# Reading an antibody interface on a phage tail collar protein

An arginine on a helical stretch of the target is the most distinctive residue of this site, with a long side chain that offers both a positive charge and several hydrogen-bond donors. The target is a bacterial phage tail collar domain-containing protein, possibly just one domain of it, and the binder is an antibody Fv. All structures and outcomes here are model predictions, untested by experiment.

Target sequence: MEDELIGTVKLFAGNFTPRNYLECDGRLLPIREYQALFALLADTYGGDRQTTFALPKLDRIGQCRYIICVKGIFPSRD

Starting binder: VH: EVQLVQSGPELKKPGASVKVSCKASGYNFTLSFINWVRQAPGQGLEWMGWIITRFGTPTYADDFKGRFVFSLDTSVSTAYLQISSLKAEDTAVYYCERTLLGSNWGQGTLVTVSS VL: DIQVTQSPSSLSASVGDRVTITCITSTDVGELLNWYQQKPGKVPKLLISGADSLQPGVPSRFSGSGSGTDFTLTISSLQPEDVATYYCLQEGGTPGTFGQGTKVEIK

Predicted complex (target, then binder):
Amino acid sequence: MEDELIGTVKLFAGNFTPRNYLECDGRLLPIREYQALFALLADTYGGDRQTTFALPKLDRIGQCRYIICVKGIFPSRD
Amino acid sequence: EVQLVQSGPELKKPGASVKVSCKASGYNFTLSFINWVRQAPGQGLEWMGWIITRFGTPTYADDFKGRFVFSLDTSVSTAYLQISSLKAEDTAVYYCERTLLGSNWGQGTLVTVSS
Amino acid sequence: DIQVTQSPSSLSASVGDRVTITCITSTDVGELLNWYQQKPGKVPKLLISGADSLQPGVPSRFSGSGSGTDFTLTISSLQPEDVATYYCLQEGGTPGTFGQGTKVEIK
């Protein structure tokens, strides 16, 4: 299965969160556990700048939920 | 290419202080962690802690809270380890390691503490 | 702190042998365990991250497995250049913790 780019946000119509994704509900994540995602987001959406950082908080659209890829291919810049 | 170049060996007496530098090149310094790892002669690796280069926020392992201080100078892409009140048991090679987007190690800095 | 017990402390094997090194953590660390190789007189080198992800340039005879508390590094066919001390590092908790190391030698 091809992995997607870490940090990609999608609108997902299912009633579950797919593997390698989390819902964009603003939760705090441990930096040590999600280091690649932290490299992309840093404290943009919150966190304590030491142990935690936050996901985006994006309200659902009807039954659809925003999900963010937390494990996959690290996006590169040229 | 990513490189971490550490300052040279130090010979110190007990009670003195030392500051080891770790200069990074070949990547965006603020997009990494710098880990500090100690290896006493003939012994294994000990994780001392890390510093988030984006914020300058250090985290220390329990055995390294107190006399050990991590710091940064982002203008020269350099991380520092300062050890105060040196003891004989501080004799070791001290490594810096860049992580987050790969793994690269400095060459190590031998600090020898003897009377 | 999370304790890491690495075994064996040392081993001696012949070229071509399968070598297995284990690390057991005191607490579930998920897949957050790395393996490092330190050849005599050299700086450590990351071999495997996230329990099973082989780093670029590392020979395919190296593999890692495990999750939770039990982790294994395997060298499928030991080569002379694999003489080194191997360390695991758990990153599931703060602080991180190295195992005490496994010295691998050729008979």

The prefixes H: and L: mark the binder's heavy and light chains, and residues without a prefix belong to the target. Numbering is sequential along each chain and follows no antibody scheme.

At the start, the arginine, Arg32, lies against H:Trp50 and forms a salt bridge with L:Glu91. Nearby, H:Phe33, H:Ile52 and H:Phe55 gather around Phe38. Each round applies substitutions to the template, meaning the best design so far, and is judged against it.

## Round 1

With H:Phe55Lys and L:Glu91Asp, the binder is predicted to bind far more weakly than the template. The model finds no reliable pose, so only the old contacts can guide us. H:Phe55, in CDR-H2, rests against Phe38, Asp43 and Arg49, and lysine would replace its ring with a positive charge near Arg49. In CDR-L3, the shorter aspartate may struggle to reach Arg32. Either could be responsible, and neither is kept.

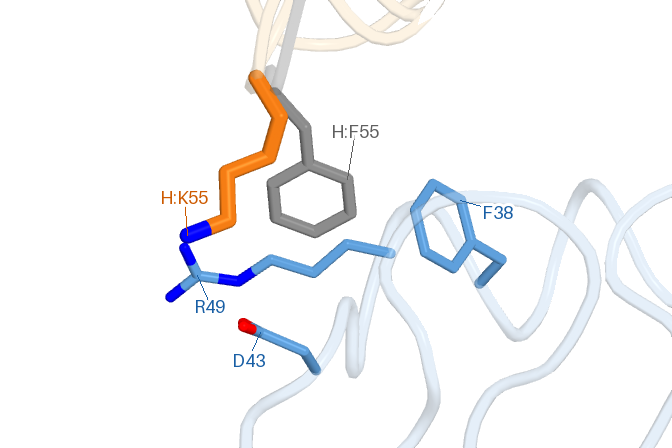
H:Phe55Lys near Phe38, Asp43 and Arg49, with the variant laid onto the earlier pose; in the close-ups the old side chain is gray, the new one orange and the target's residues blue. Dashes in these pictures mark polar contacts in a single prediction; the text goes by what most predictions agree on, which may be fewer bonds.

## Round 2

The sequence containing H:Ile52Gln and H:Thr99Arg is predicted to bind much more loosely, again without a dependable pose. H:Ile52 sits against Phe38 and Gln50, where a polar amide is probably a poor stand-in for a branched hydrocarbon. H:Thr99, in CDR-H3, only grazes Gln35, and a long, charged arginine may not fit there. The template stands.

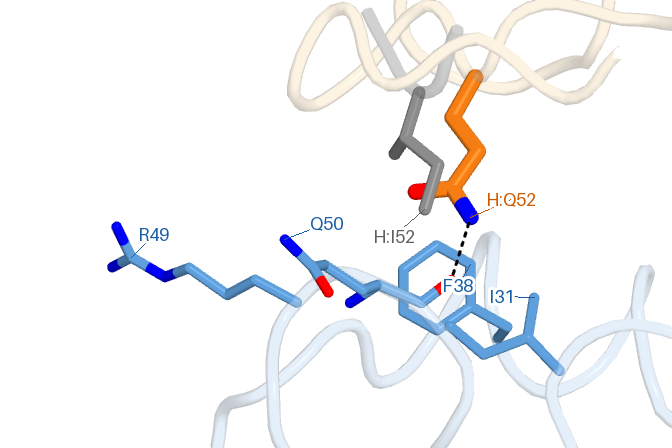
H:Ile52Gln with Ile31, Phe38, Arg49 and Gln50.

## Round 3

After H:Ile52Leu and H:Phe55Glu, the binder is expected to bind far more loosely, and the model cannot place it with confidence. Leucine keeps position 52 nonpolar but moves the branch point. Glutamate at 55 could in principle pair with Arg49, but it also approaches Asp43 and gives Phe38 no ring to lean on. Both charges at 55 have now accompanied large losses, which suggests a need for nonpolar surface, although neither is tested alone. Both substitutions are dropped.

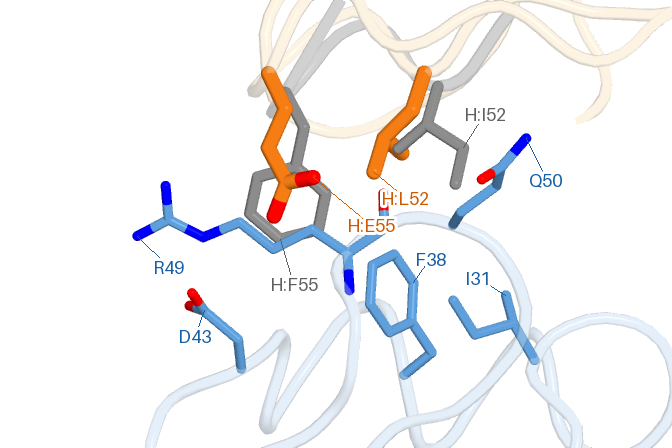
H:Phe55Glu and H:Ile52Leu with Ile31, Phe38, Asp43, Arg49 and Gln50, the variant laid onto the earlier pose.

## Round 4

Carrying H:Asn35Leu and H:Pro58Arg, this binder is computed to bind far more weakly. No trustworthy pose emerges. H:Asn35 lies just within reach of Arg32, and leucine removes a polar group from beside that charge. H:Pro58 hydrogen-bonds to Gln50 through its backbone, which arginine could also do, though without proline's rigidity. The template is unchanged.

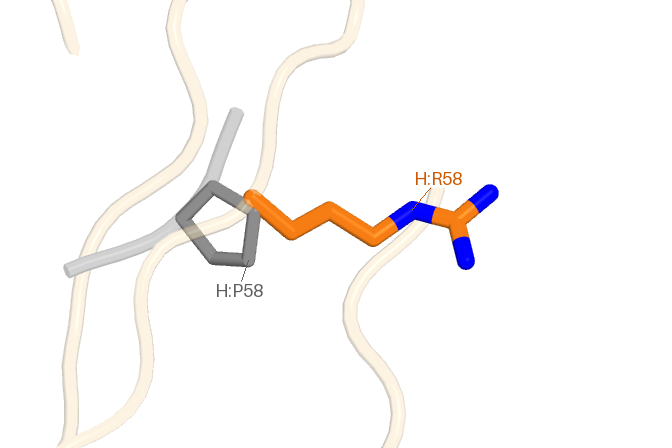
H:Pro58Arg, with no target residue close enough to be drawn.

## Round 5

The sequence containing H:Leu101Phe and L:Leu32Ile has about the same predicted affinity as the template. Position 101 still meets Phe74, and L:Ile32 touches Glu33 as the leucine did. H:Leu100 shifts from Ala39 to Ala36. These spots seem to tolerate a change of hydrophobic shape, but the pair brings no gain and is not adopted.

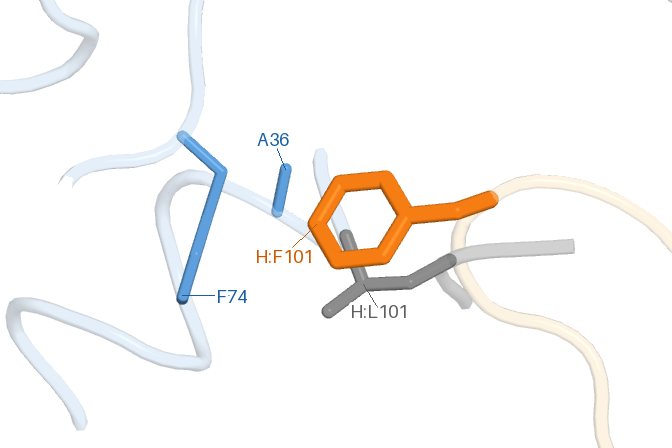
H:Leu101Phe with Ala36 and Phe74, the old binder laid onto the new pose.

## Round 6

After L:Ser53Asp and L:Gly92Lys, the binder is predicted to bind tighter. Neither original residue has a steady target contact. The new lysine in CDR-L3 lies along Glu33, where its charge is complementary, while L:Asp53 in CDR-L2 has no steady partner in this model. L:Glu91 trades its packing against Arg32 for hydrogen bonds to Arg32, through its own backbone, and to Gln35. The lysine offers the more visible explanation, but the two are not separated. Both enter the template.

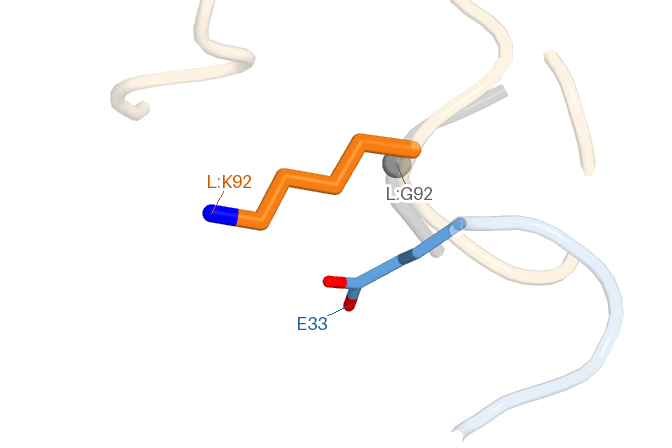
L:Gly92Lys with Glu33.

## Round 7

With L:Pro95Val and L:Gly96Ser, this binder is predicted to bind far more strongly. The proline had no steady contact and the glycine only brushed Arg32. Now the valine brushes that arginine, the serine hydrogen-bonds to it, and H:Asn35 does too. Small neutral side chains with an accepting oxygen suit a guanidinium group, and removing proline may let the loop settle around it.

H:Ile52 also gains Ile31 and H:Phe55 gains Ala42, while L:Glu91 loses its recent hydrogen bonds and H:Leu100 leaves Gln35. Both substitutions are carried forward.

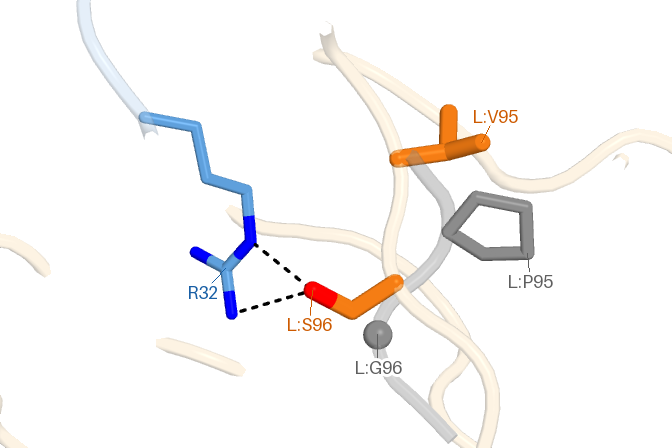
L:Gly96Ser and L:Pro95Val with Arg32.

## Round 8

The sequence containing L:Asp53Arg and L:Glu91Lys is modelled as binding more loosely. In the current template L:Asp53 forms a salt bridge with Lys71, and L:Glu91 with Arg32. Reversing the charges removes both bridges: L:Arg53 has no steady contact, and L:Lys91 merely skims Arg32 and Gln35. The hydrogen bonds from H:Asn35 to Arg32 and from H:Thr99 to Gln35 also go. Positive side chains probably suit these positive neighbors poorly, and the template stays.

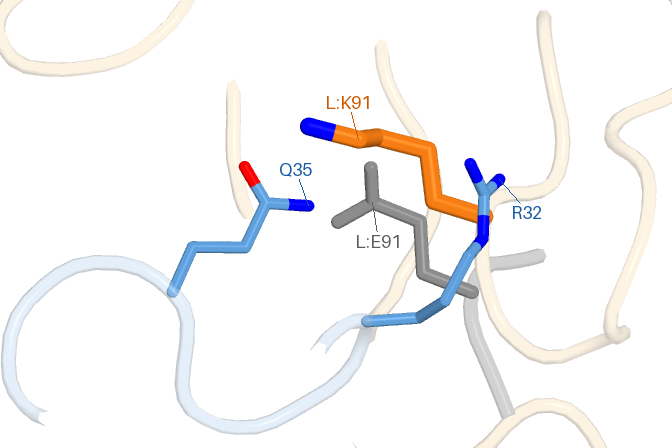
L:Glu91Lys with Arg32 and Gln35.

## Round 9

After H:Thr57Ala and H:Pro58Arg, the binder is expected to bind more loosely. The threonine hydrogen-bonds to the backbone of Arg49 and touches Arg49 and Gln50, whereas alanine, lacking a hydroxyl, keeps only the Gln50 contact. H:Arg58 preserves the backbone bond to Gln50, which makes the missing hydroxyl the more apparent cause. H:Asn35 and H:Thr99 lose their hydrogen bonds too, and a new salt bridge between L:Lys92 and Glu33 does not rescue the design. The pair is discarded.

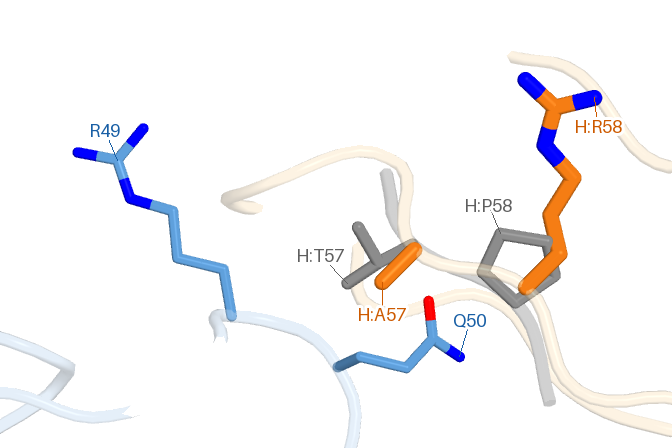
H:Thr57Ala and H:Pro58Arg with Arg49 and Gln50.

## Round 10

Bearing H:Ser32Ala and L:Glu91Tyr, this binder is computed to bind more strongly. The tyrosine gives up the salt bridge with Arg32 and lies against Glu33 instead, so that bridge is evidently dispensable here. A neutral ring may suit a spot between opposite charges better than the charged residues tried. H:32, in CDR-H1, has no steady target contact in either form, but its neighbor H:Leu31 takes over Ala39 from H:Leu100, so the alanine may help indirectly. Both join the template.

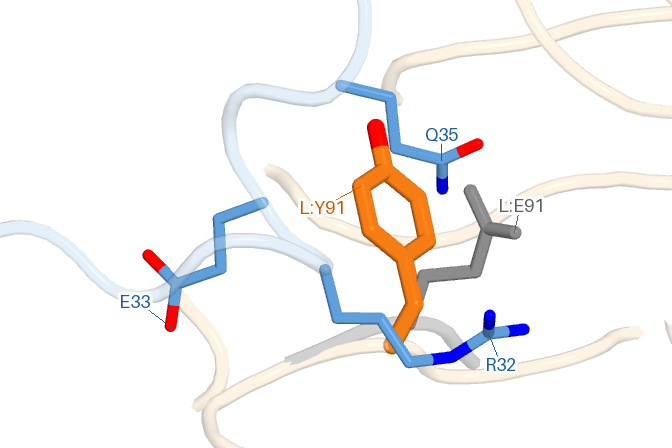
L:Glu91Tyr with Arg32, Glu33 and Gln35.

## Round 11

The sequence containing H:Phe33Ile and L:Asp53Arg is predicted to bind much more loosely. The CDR-H1 phenylalanine spans Ile31, Gln35 and Phe38, while the smaller isoleucine reaches only Gln35. H:Ile52 loses Ile31 as well, so the hydrophobic center appears to loosen. Meanwhile, L:Arg53 replaces the salt bridge to Lys71 with a close approach of like charges. Both changes plausibly cost something, and neither is retained.

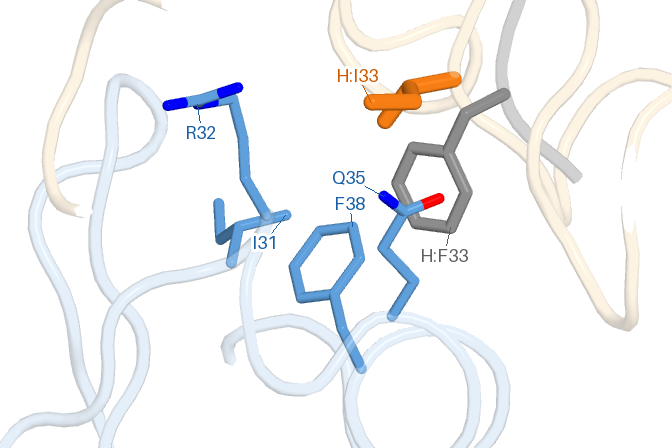
H:Phe33Ile with Ile31, Arg32, Gln35 and Phe38.

## Round 12

After H:Phe55Leu and L:Val95Pro, the binder is predicted to bind more loosely. Leucine keeps the contacts with Phe38 and Arg49, consistent with a preference for nonpolar surface at 55, though it offers less than a ring. The restored proline loses valine's light touch on Arg32. H:Asn35 no longer bonds to Arg32, H:Phe33 leaves Ile31 and H:Leu31 leaves Ala39. A subtle shift in pose may matter more than either local change. The template is kept.

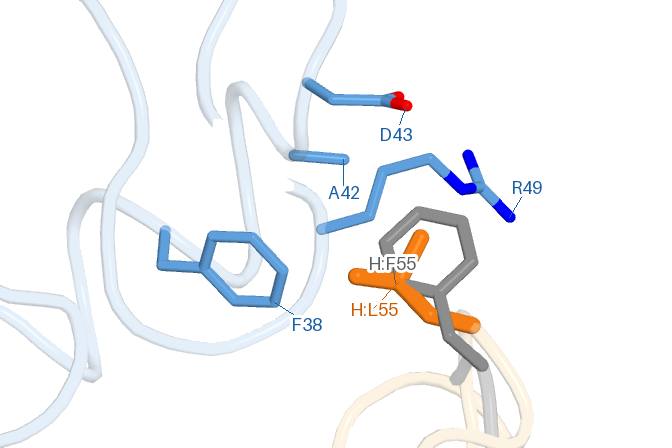
H:Phe55Leu with Phe38, Ala42, Asp43 and Arg49.

## Round 13

With H:Leu31Phe and H:Trp50Tyr, this binder is expected to bind far more weakly. H:Phe31 keeps Ala39 and adds Phe74 and Arg77. Tyrosine at 50 stays against Arg32 and hydrogen-bonds to the backbone of Gln50, but it surrenders tryptophan's contacts with Ile31 and Gln35. H:Asn35 loses its bond to Arg32, and L:Tyr91 parts from Glu33. New contacts at the edge apparently cannot repay losses at the center, and the pair is set aside.

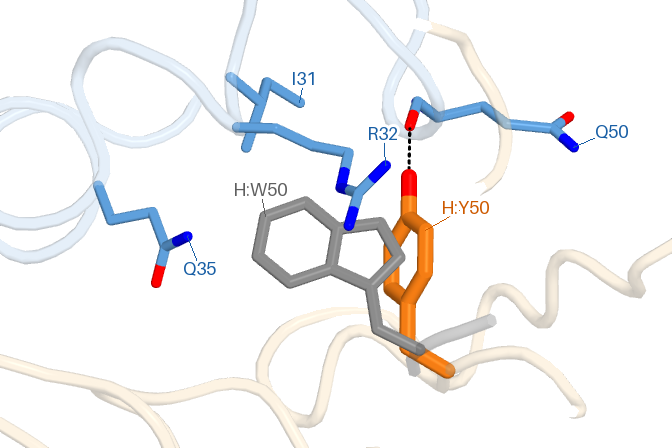
H:Trp50Tyr with Ile31, Arg32, Gln35 and Gln50.

## Round 14

The sequence containing H:Phe33Met and H:Pro58Leu is computed to bind more loosely. Methionine holds Phe38 but lets go of Ile31 and Gln35. Like isoleucine, it covers only part of what the flat ring covers. H:Leu58 loses the backbone hydrogen bond and scarcely reaches Gln50. H:Asn35 again releases Arg32, and L:Tyr91 and L:Gly93 lose their contacts with Glu33. Neither substitution is kept.

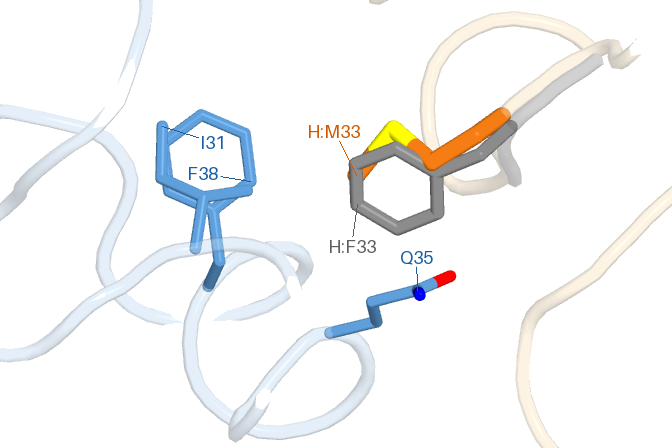
H:Phe33Met with Ile31, Gln35 and Phe38.

## Round 15

After H:Thr99Tyr and L:Leu32Phe, the binder is predicted to bind about as before. Tyrosine exchanges threonine's hydrogen bond to Gln35 for packing against the same residue. In CDR-L1, phenylalanine keeps Glu33 and adds Tyr34. Both positions appear to have room for a ring, though a gain at one could mask a loss at the other. The template remains.

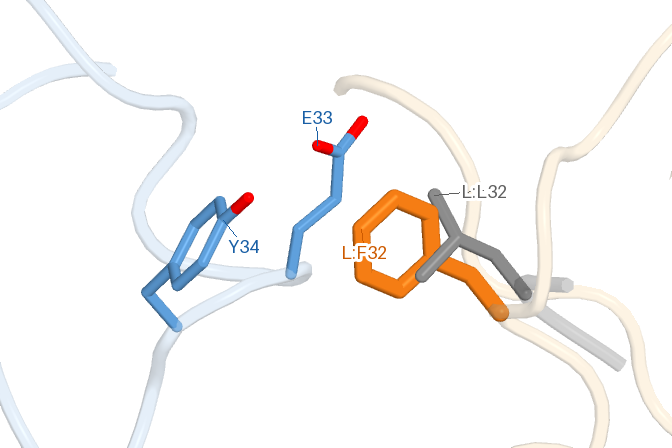
L:Leu32Phe with Glu33 and Tyr34.

## Round 16

Carrying H:Trp50Phe and H:Leu100Val, this binder is predicted to bind far more weakly. Phenylalanine, like tyrosine, retains Arg32 but misses Ile31 and Gln35, suggesting that the full breadth of the indole is needed. The shorter valine in CDR-H3 touches Gln35 in place of Ala36 and Phe74. The hydrogen bonds of H:Asn35 and H:Thr99 disappear as well. Both substitutions are dropped.

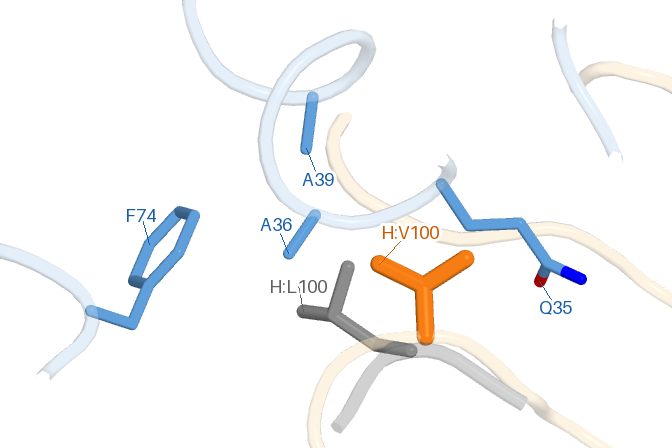
H:Leu100Val with Gln35, Ala36, Ala39 and Phe74.

## What the target asks of a binder

The best design is the template from round 10, which carries H:Ser32Ala, L:Ser53Asp, L:Glu91Tyr, L:Gly92Lys, L:Pro95Val and L:Gly96Ser. Its modelled interface is well defined, and it is predicted to bind far more strongly than the start.

Final binder: VH: EVQLVQSGPELKKPGASVKVSCKASGYNFTLAFINWVRQAPGQGLEWMGWIITRFGTPTYADDFKGRFVFSLDTSVSTAYLQISSLKAEDTAVYYCERTLLGSNWGQGTLVTVSS VL: DIQVTQSPSSLSASVGDRVTITCITSTDVGELLNWYQQKPGKVPKLLISGADDLQPGVPSRFSGSGSGTDFTLTISSLQPEDVATYYCLQYKGTVSTFGQGTKVEIK

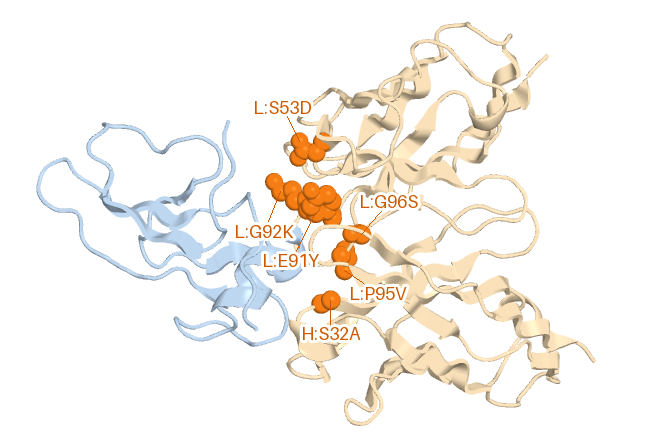
The whole final complex, with the target pale blue, the binder pale orange and the side chains that differ from the start as orange spheres.

Because substitutions come in pairs, the preference at any single position is an inference. The predictions favor enclosing Arg32 with aromatic surface from H:Trp50 and the framework residue H:Trp47, together with neutral hydrogen-bond partners at H:Asn35 and L:Ser96. Valine is favored over proline at L:95, and tyrosine at L:91 can replace the salt bridge with packing against Glu33.

Over Ile31, Gln35 and Phe38, the predictions favor broad, close-fitting nonpolar side chains: H:Phe33, H:Trp50, H:Ile52 and H:Phe55. Beside them, the hydroxyl of H:Thr57 and the backbone of H:Pro58 hold the loop at Arg49 and Gln50. Leucines at H:100 and H:101 cover Ala36 and Phe74, and aspartate at L:53 complements Lys71. L:Lys92 arrives with a gain but has no steady contact in the final model. H:101 and L:32 seem the most forgiving of other hydrophobic shapes.

The predictions argue against smaller side chains at H:33 and H:50, charge at H:55, loss of the hydroxyl at H:57, and positive residues facing Arg32 or Lys71.